# A nanobody against an Aspergillus peptidylprolyl isomerase

A tyrosine on one strand of this Aspergillus peptidylprolyl isomerase lines a hydrophobic pocket, together with a methionine, an isoleucine and a phenylalanine. The starting nanobody places a CDR2 leucine there. All structures and binding outcomes here are computed, not measured.

Target: MGLERKVLSSGNGVDFPTSQDKVTVRYTLGLYDSSKADNNFMGDVIMASYGPPQTIPLEPGSNIRGFLEGVPQMSLGEHAILTFTPDMGLGEQGVYRRDGPLVTMNIPAHTNYVLDIELLAINDKKA

Starting nanobody: QVQLQESGGGLVQAGGSLRLSCAASGNTSRIIIMGWYRQAPGKEREFVAAIFILGQTYYADSVKGRFTISRDNAKNTVYLQMNSLKPEDTAVYYCASDNYDYWGQGTQVTVSS

Here is the predicted structure of the unmutated complex.
Amino acid sequence: MGLERKVLSSGNGVDFPTSQDKVTVRYTLGLYDSSKADNNFMGDVIMASYGPPQTIPLEPGSNIRGFLEGVPQMSLGEHAILTFTPDMGLGEQGVYRRDGPLVTMNIPAHTNYVLDIELLAINDKKA
Amino acid sequence: QVQLQESGGGLVQAGGSLRLSCAASGNTSRIIIMGWYRQAPGKEREFVAAIFILGQTYYADSVKGRFTISRDNAKNTVYLQMNSLKPEDTAVYYCASDNYDYWGQGTQVTVSS
């Protein structure tokens, strides 16, 4: 399966975002690591919201598929782990090393992703 | 195959502002990081700012508080708002995609005193 969702803390079970909404989230995105079972298989961190929550639209084509297909399954207030295949994330080819102060890691090809995410608002409706 | 096209460069007086745009075309579904680099004559190319597909931003210390990077993922376009410009900001500004090592042709920014 390309996308799996593990609920860590239930949301309200009634308000689900759609592709027409924007969501406010707190998140950490990392590489799947089979040795990290006690951390929901979150390995090396690729990016995170860091501090204030981020407001992100859900319209098709606006983001990686794991986010766009996974978040509508969450209800307002939910905290979940989304695990998804490379085609739903950063792609099969990986991300190569770059020049610059921010990019010193290589994201390997063919690696699954783990997204730890809290759904804090749908548009103006807060959890 | 990603093509990057910068626009918005030009001549501006010190203290002024410019907004650069970088439009991406081709197979853009894999563009995770977009950013700006700059190169002044006789100097090495240096990092300016980057933005990730999920919205996280990073800035070189020399531009923090003056430059703002933003991204419209639906349009596959990245913007660099440059405020409080100084003569030291004069350079060719390059848009780059870190996923595929793609670079634009550059746009000249010249800040006069």

Numbering is sequential along each chain, not by an antibody scheme. Each mutant is built on and compared with the current lead, the best design so far. Its edits come in pairs, so neither can be judged alone.

## CDR2 and the neighbouring CDR1

G55Y/Q56T replaces a glycine that grazes target Gln54 and a glutamine resting on target Tyr50. The predicted affinity far exceeds that of the starting design, making this mutant the current lead. Binder Tyr55 covers target Ile56 and Pro57, while Thr56 hydrogen-bonds to target Tyr27 and the Ala48 backbone. The ring probably adds buried surface, and the short hydroxyl side chain seems well placed to anchor the loop.

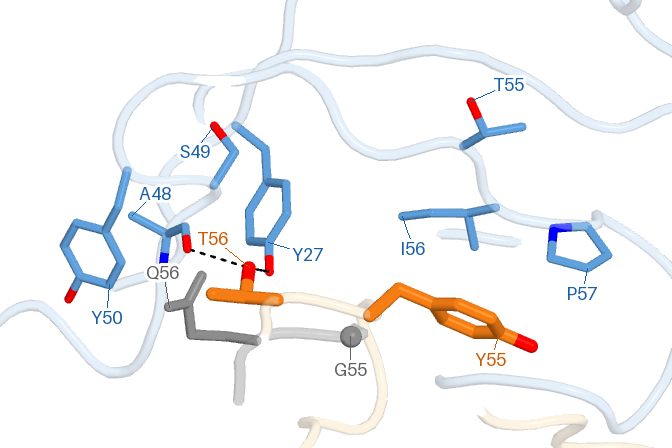
G55Y/Q56T near target Tyr27, Ala48, Ile56 and Pro57, with old side chains gray, new ones orange and target residues blue. Here and below, any dashes link polar atoms that lie close in one sampled model; the text goes by what most predictions agree on, which may be fewer bonds.

R30F/Y55I removes an arginine lying against target Leu90 and the ring over target Ile56 and Pro57. The computed binding call is much weaker. No reliable pose emerges, so contacts cannot explain the drop.

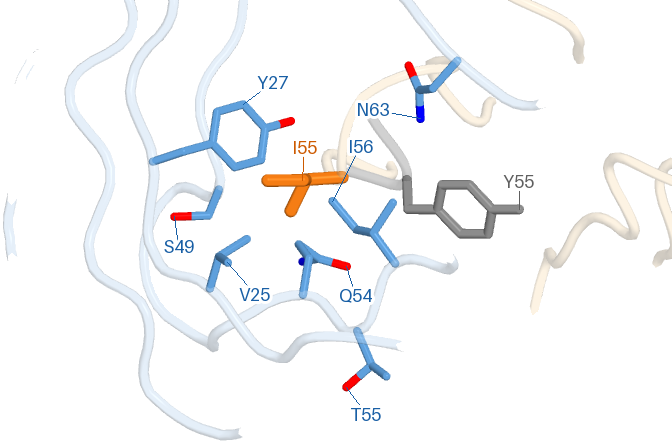
Y55I laid onto the earlier pose, near target Gln54, Thr55 and Ile56.

I33V/F52W alters an isoleucine touching target Arg97 and Leu102 and a phenylalanine touching target Met47 and Leu102. With these edits, predicted binding comes out stronger, and both are kept. Binder Val33 meets target Leu102 and Val103, and Trp52 spans target Met47, Val103 and Met105. The smaller valine may leave room for the indole on this nonpolar patch.

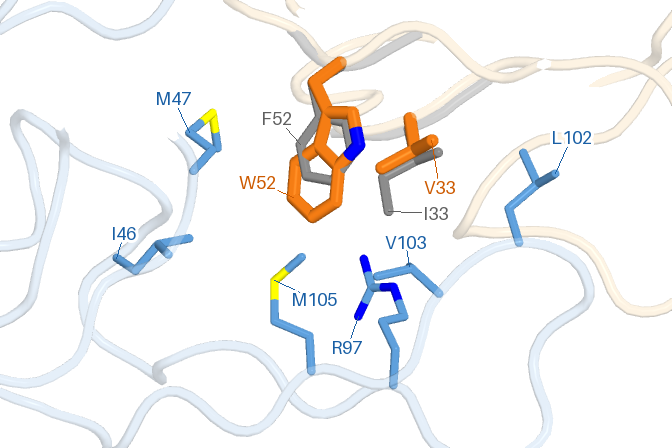
I33V/F52W near target Met47, Leu102, Val103 and Met105.

Consider R30Y/M34Y, where the old residues only brush target Leu90 and Leu102, respectively. Relative to the current lead, modelled affinity is lowered. Neither tyrosine finds a stable partner, and despite new contacts elsewhere, binder Tyr37 loses its hydrogen bond to the target Pro101 backbone. A ring at 34 may disturb the nanobody's own packing.

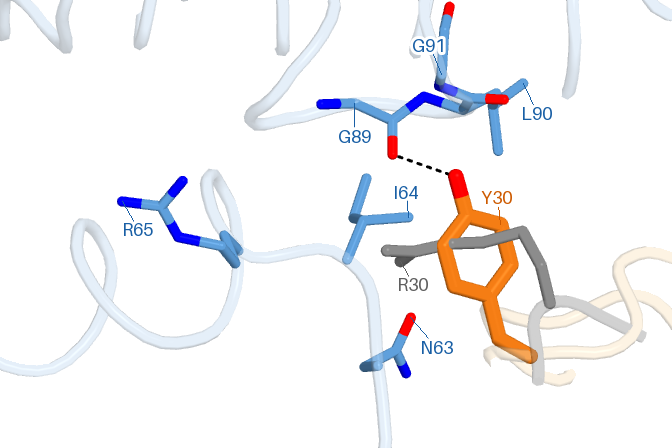
R30Y near target Asn63, Ile64 and Leu90.

## The pocket at target Tyr27

L54A/T56N changes the leucine nestled among target Tyr27, Met47, Ile56 and Phe67, and the threonine bonded to target Tyr27 and Ala48. Carrying these edits, the binder is predicted to bind far worse. Its placement is uncertain, but alanine would plausibly leave the pocket underfilled.

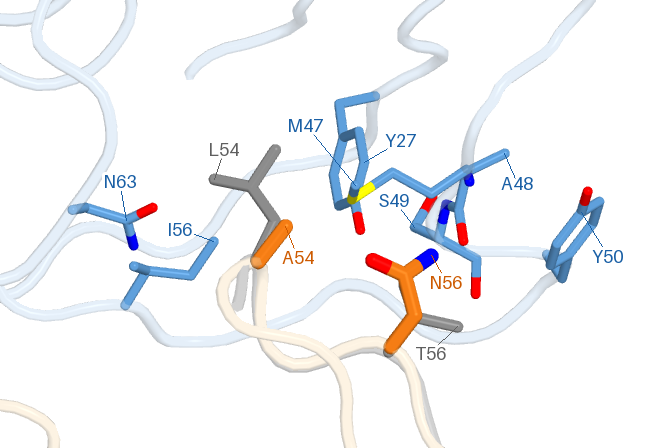
L54A/T56N laid onto the earlier pose, near target Tyr27, Met47 and Ala48.

R30E/L54Y swaps the same pocket leucine and the arginine skimming target Leu90. The expected outcome is a steep decline, without a dependable pose. Tyrosine may fit badly because it brings both bulk and a hydroxyl into nonpolar surroundings.

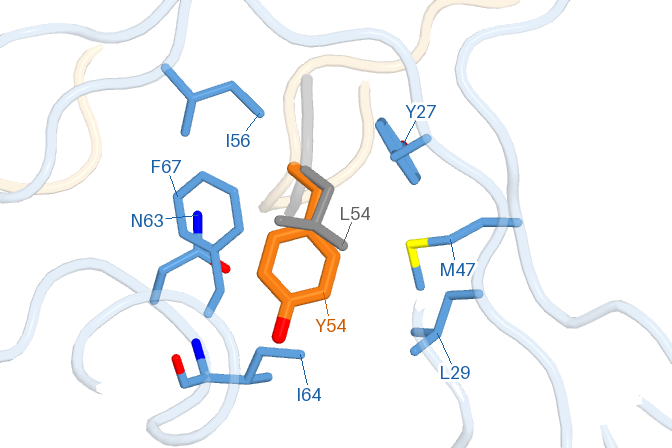
L54Y laid onto the earlier pose, near target Tyr27, Met47 and Phe67.

Y55W/A96F enlarges the ring on target Ile56 and Pro57 and the alanine against target Pro101 and Leu102. Predicted affinity trails that of the current lead by a wide margin. The model settles on no clear arrangement, so crowding at either position is only a guess.

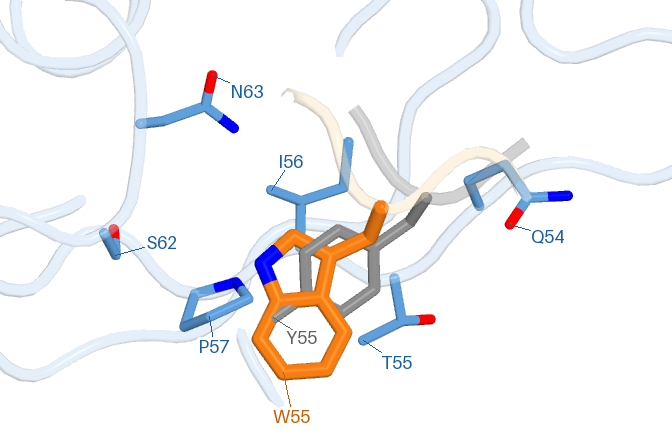
Y55W near target Ile56, Pro57 and Asn63.

M34K/L54K replaces the methionine at the edge of target Leu102 and the leucine in the pocket. The computed call is sharply weakened binding. No trustworthy complex forms, and burying a lysine charge among hydrophobic residues would likely be costly.

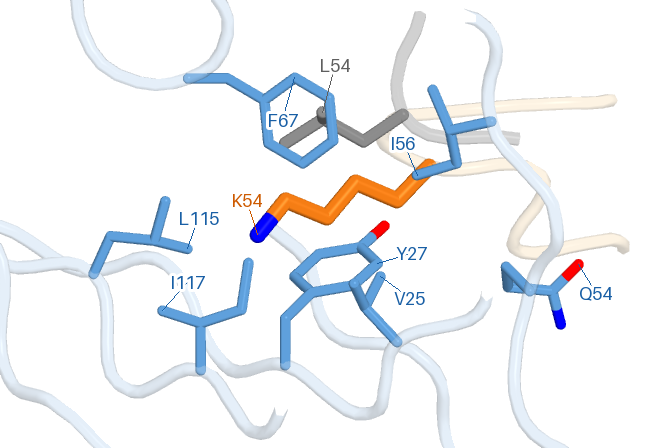
L54K laid onto the earlier pose, near target Tyr27, Ile56 and Phe67.

W52N/Y55G removes the rings covering target Met47, Val103 and Met105 on one side and target Ile56 and Pro57 on the other. Modelled binding comes out much weaker, with the pose unresolved. The small replacements presumably cover too little of either patch.

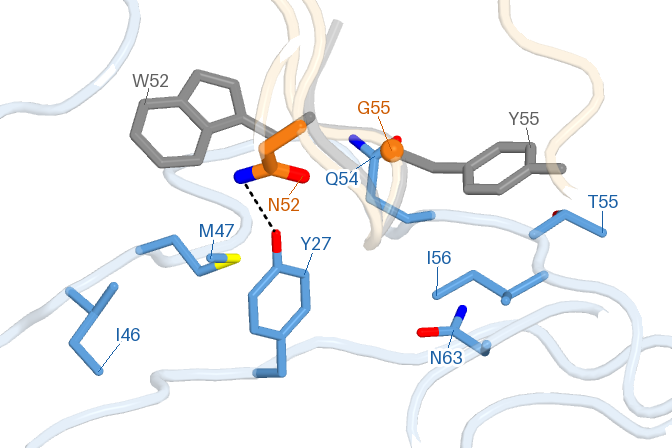
W52N/Y55G near target Met47, Thr55 and Ile56.

## The flanking loops and CDR2

Consider R30Y/N99Y, whose old residues make only glancing contact with target Leu90 and Arg97, respectively. Predicted affinity is raised, and this mutant becomes the current lead. Binder Tyr30 lies against target Asn63, Ile64 and Leu90, and Tyr99 against target Arg97. Both rings probably turn marginal contacts into broad ones. R30Y fares differently alongside M34Y, so its effect appears to depend on its partner.

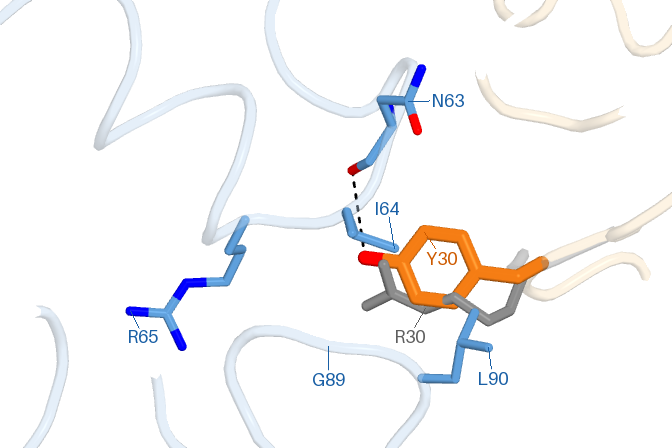
R30Y near target Asn63, Ile64 and Leu90.

Y30F/Y55D changes the tyrosine on target Asn63, Ile64 and Leu90 and the one on target Ile56 and Pro57. This mutant is expected to bind far worse. The pose shifts, binder Phe30 has no lasting contact, and Asp55 only skims the surface. A carboxylate is probably a poor cover for isoleucine and proline.

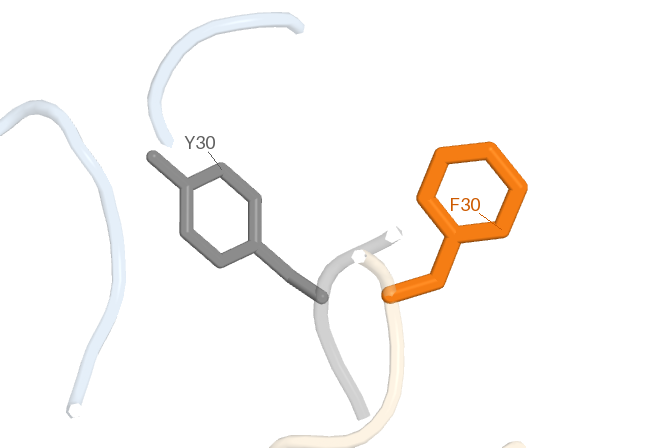
Y30F with the old binder laid onto the new pose, and no target residue near enough to draw.

L54F/T56Q alters the pocket leucine, whose backbone bonds to target Tyr27, and the threonine bonded to target Tyr27 and Ala48. The predicted outcome is a decline. Binder Phe54 keeps the pocket contacts and reaches target Asn63 and Ile64, while Gln56 rests on target Gln54. The hydrogen bonds from both positions disappear, which likely outweighs the extra packing.

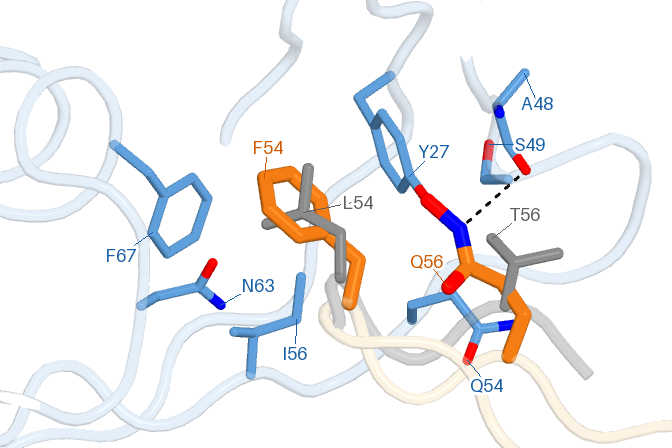
L54F/T56Q near target Tyr27, Ala48, Gln54 and Phe67.

## CDR3 and the edges of the site

W52F/D98N trims the ring on target Met47, Val103 and Met105 and neutralizes the aspartate paired with target Arg97. Computed affinity trails that of the current lead. Of those three target residues, binder Phe52 keeps only Met47, and Asn98 forms no salt bridge. Either loss could contribute.

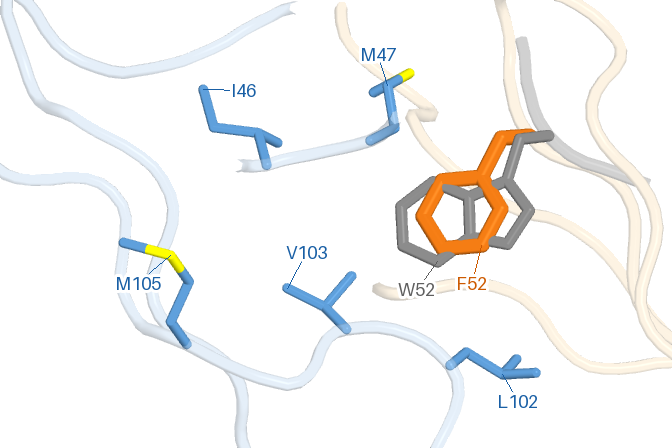
W52F near target Met47, Val103 and Met105.

T56Q/D98N replaces the threonine bonded to target Tyr27 and Ala48 and the same salt-bridging aspartate. The call is much weaker predicted binding. Binder Gln56 lies along target Ala48, Ser49 and Tyr50 without hydrogen-bonding, and Asn98 makes a backbone bond to target Gly100. That apparently cannot replace the lost polar anchors.

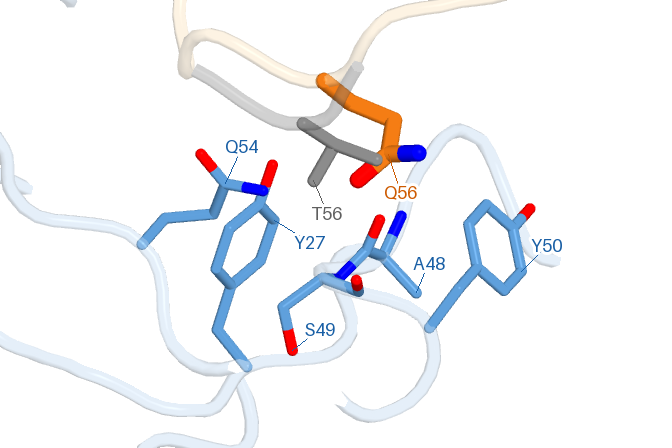
T56Q near target Tyr27, Ala48 and Tyr50.

S97L/Y100H changes a serine lightly touching target Pro101 and Leu102 and a tyrosine lightly touching target Arg98 and Asp99. Modelled binding comes out far weaker. Neither new residue holds a contact, and binder Tyr30 leaves target Asn63. These small changes do not explain so large a drop.

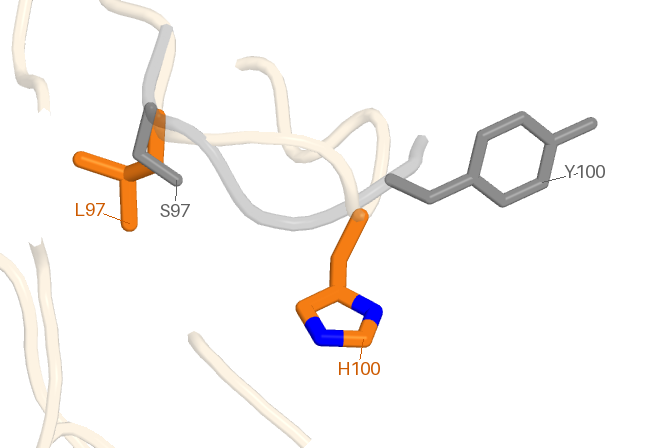
S97L/Y100H with the old binder laid onto the new pose, and no target residue near enough to draw.

Consider M34E/Y58I, replacing the methionine that brushes target Leu102 and the tyrosine against target Tyr50. Predicted affinity is greatly lowered. The binder shifts, neither new residue engages, and its Tyr37 loses the bond to target Pro101. Lost ring packing or a charge near the nanobody's core could be responsible.

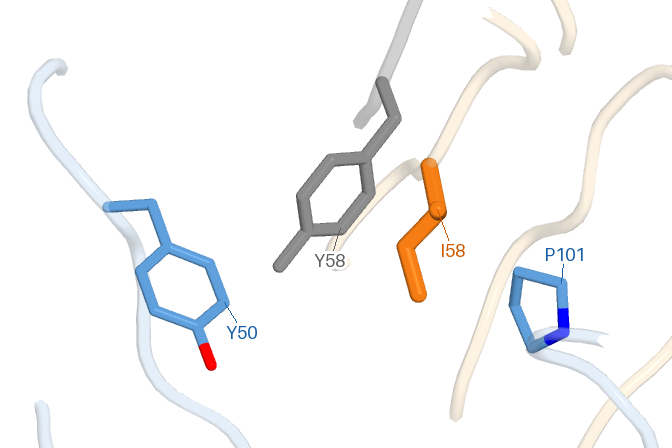
Y58I near target Tyr50 and Pro101.

Y30D/D98E exchanges the ring on target Asn63, Ile64 and Leu90 and lengthens the acid paired with target Arg97. Carrying both, the binder is predicted to bind much worse. Its Asp30 finds no steady partner, and Glu98 merely grazes target Arg98 and Val103. The salt bridge is gone, suggesting that it needs the right reach as well as charge.

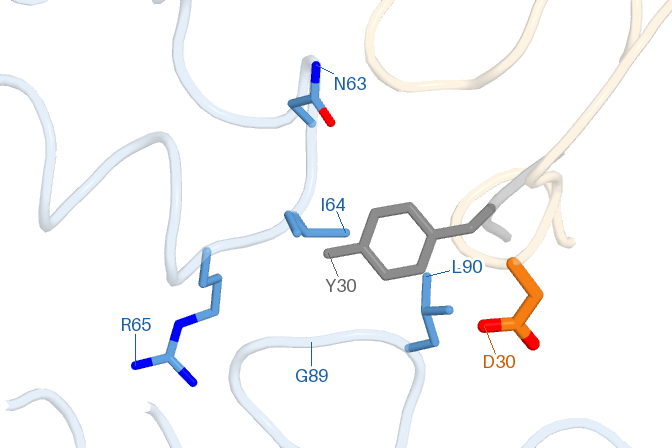
Y30D near target Asn63, Ile64 and Leu90.

A96E/S97Y enlarges two small residues facing target Pro101 and Leu102, the alanine closely and the serine loosely. The computed outcome is a large decline. Neither replacement stays in contact, and binder Tyr37 loses its bond to target Pro101 and its packing on Leu102. Added bulk or charge may displace this target loop.

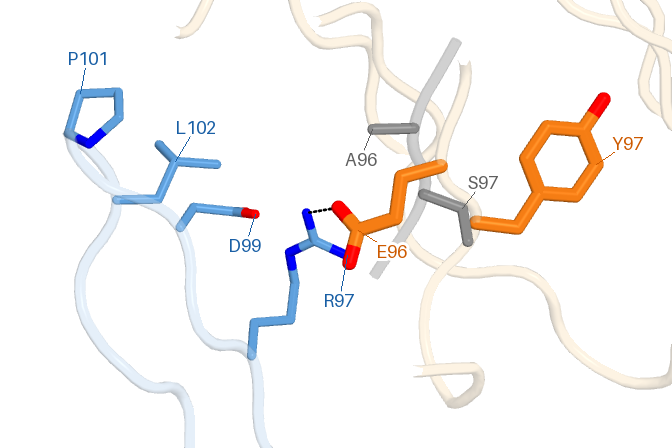
A96E/S97Y near target Arg97, Pro101 and Leu102.

## The whole interface

The best design carries R30Y/I33V/F52W/G55Y/Q56T/N99Y. It has a confidently modelled interface and is predicted to bind far better than the start.

Final nanobody: QVQLQESGGGLVQAGGSLRLSCAASGNTSYIIVMGWYRQAPGKEREFVAAIWILYTTYYADSVKGRFTISRDNAKNTVYLQMNSLKPEDTAVYYCASDYYDYWGQGTQVTVSS

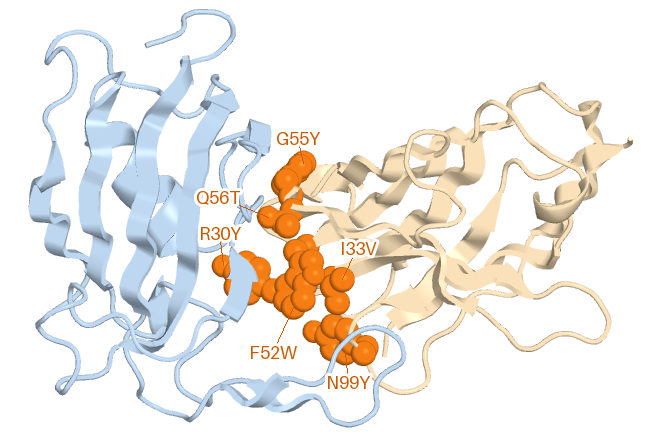
The final complex, with the target pale blue, the binder pale orange and side chains that differ from the start as orange spheres.

The predictions favor a CDR2 that combines hydrophobic fit with hydrogen bonds. Binder Leu54 fills the pocket at target Tyr27, and Thr56 bonds to target Tyr27 and Ala48. Beside them, binder Trp52 covers target Met47, Val103 and Met105, and Tyr55 covers target Ile56 and Pro57.

On the flanks, they favor binder Tyr30 against target Leu90, a compact Val33 against target Leu102, and Tyr58 on target Tyr50. Target Arg97 suits a short acid at binder position 98 and a ring at 99.

With the caution that every edit has a partner, the predictions argue against replacing binder Leu54 or Tyr55, lengthening Thr56, or adding bulk at 96 and 97. They also disfavor an acid at binder position 30 and a charge or ring in place of Met34.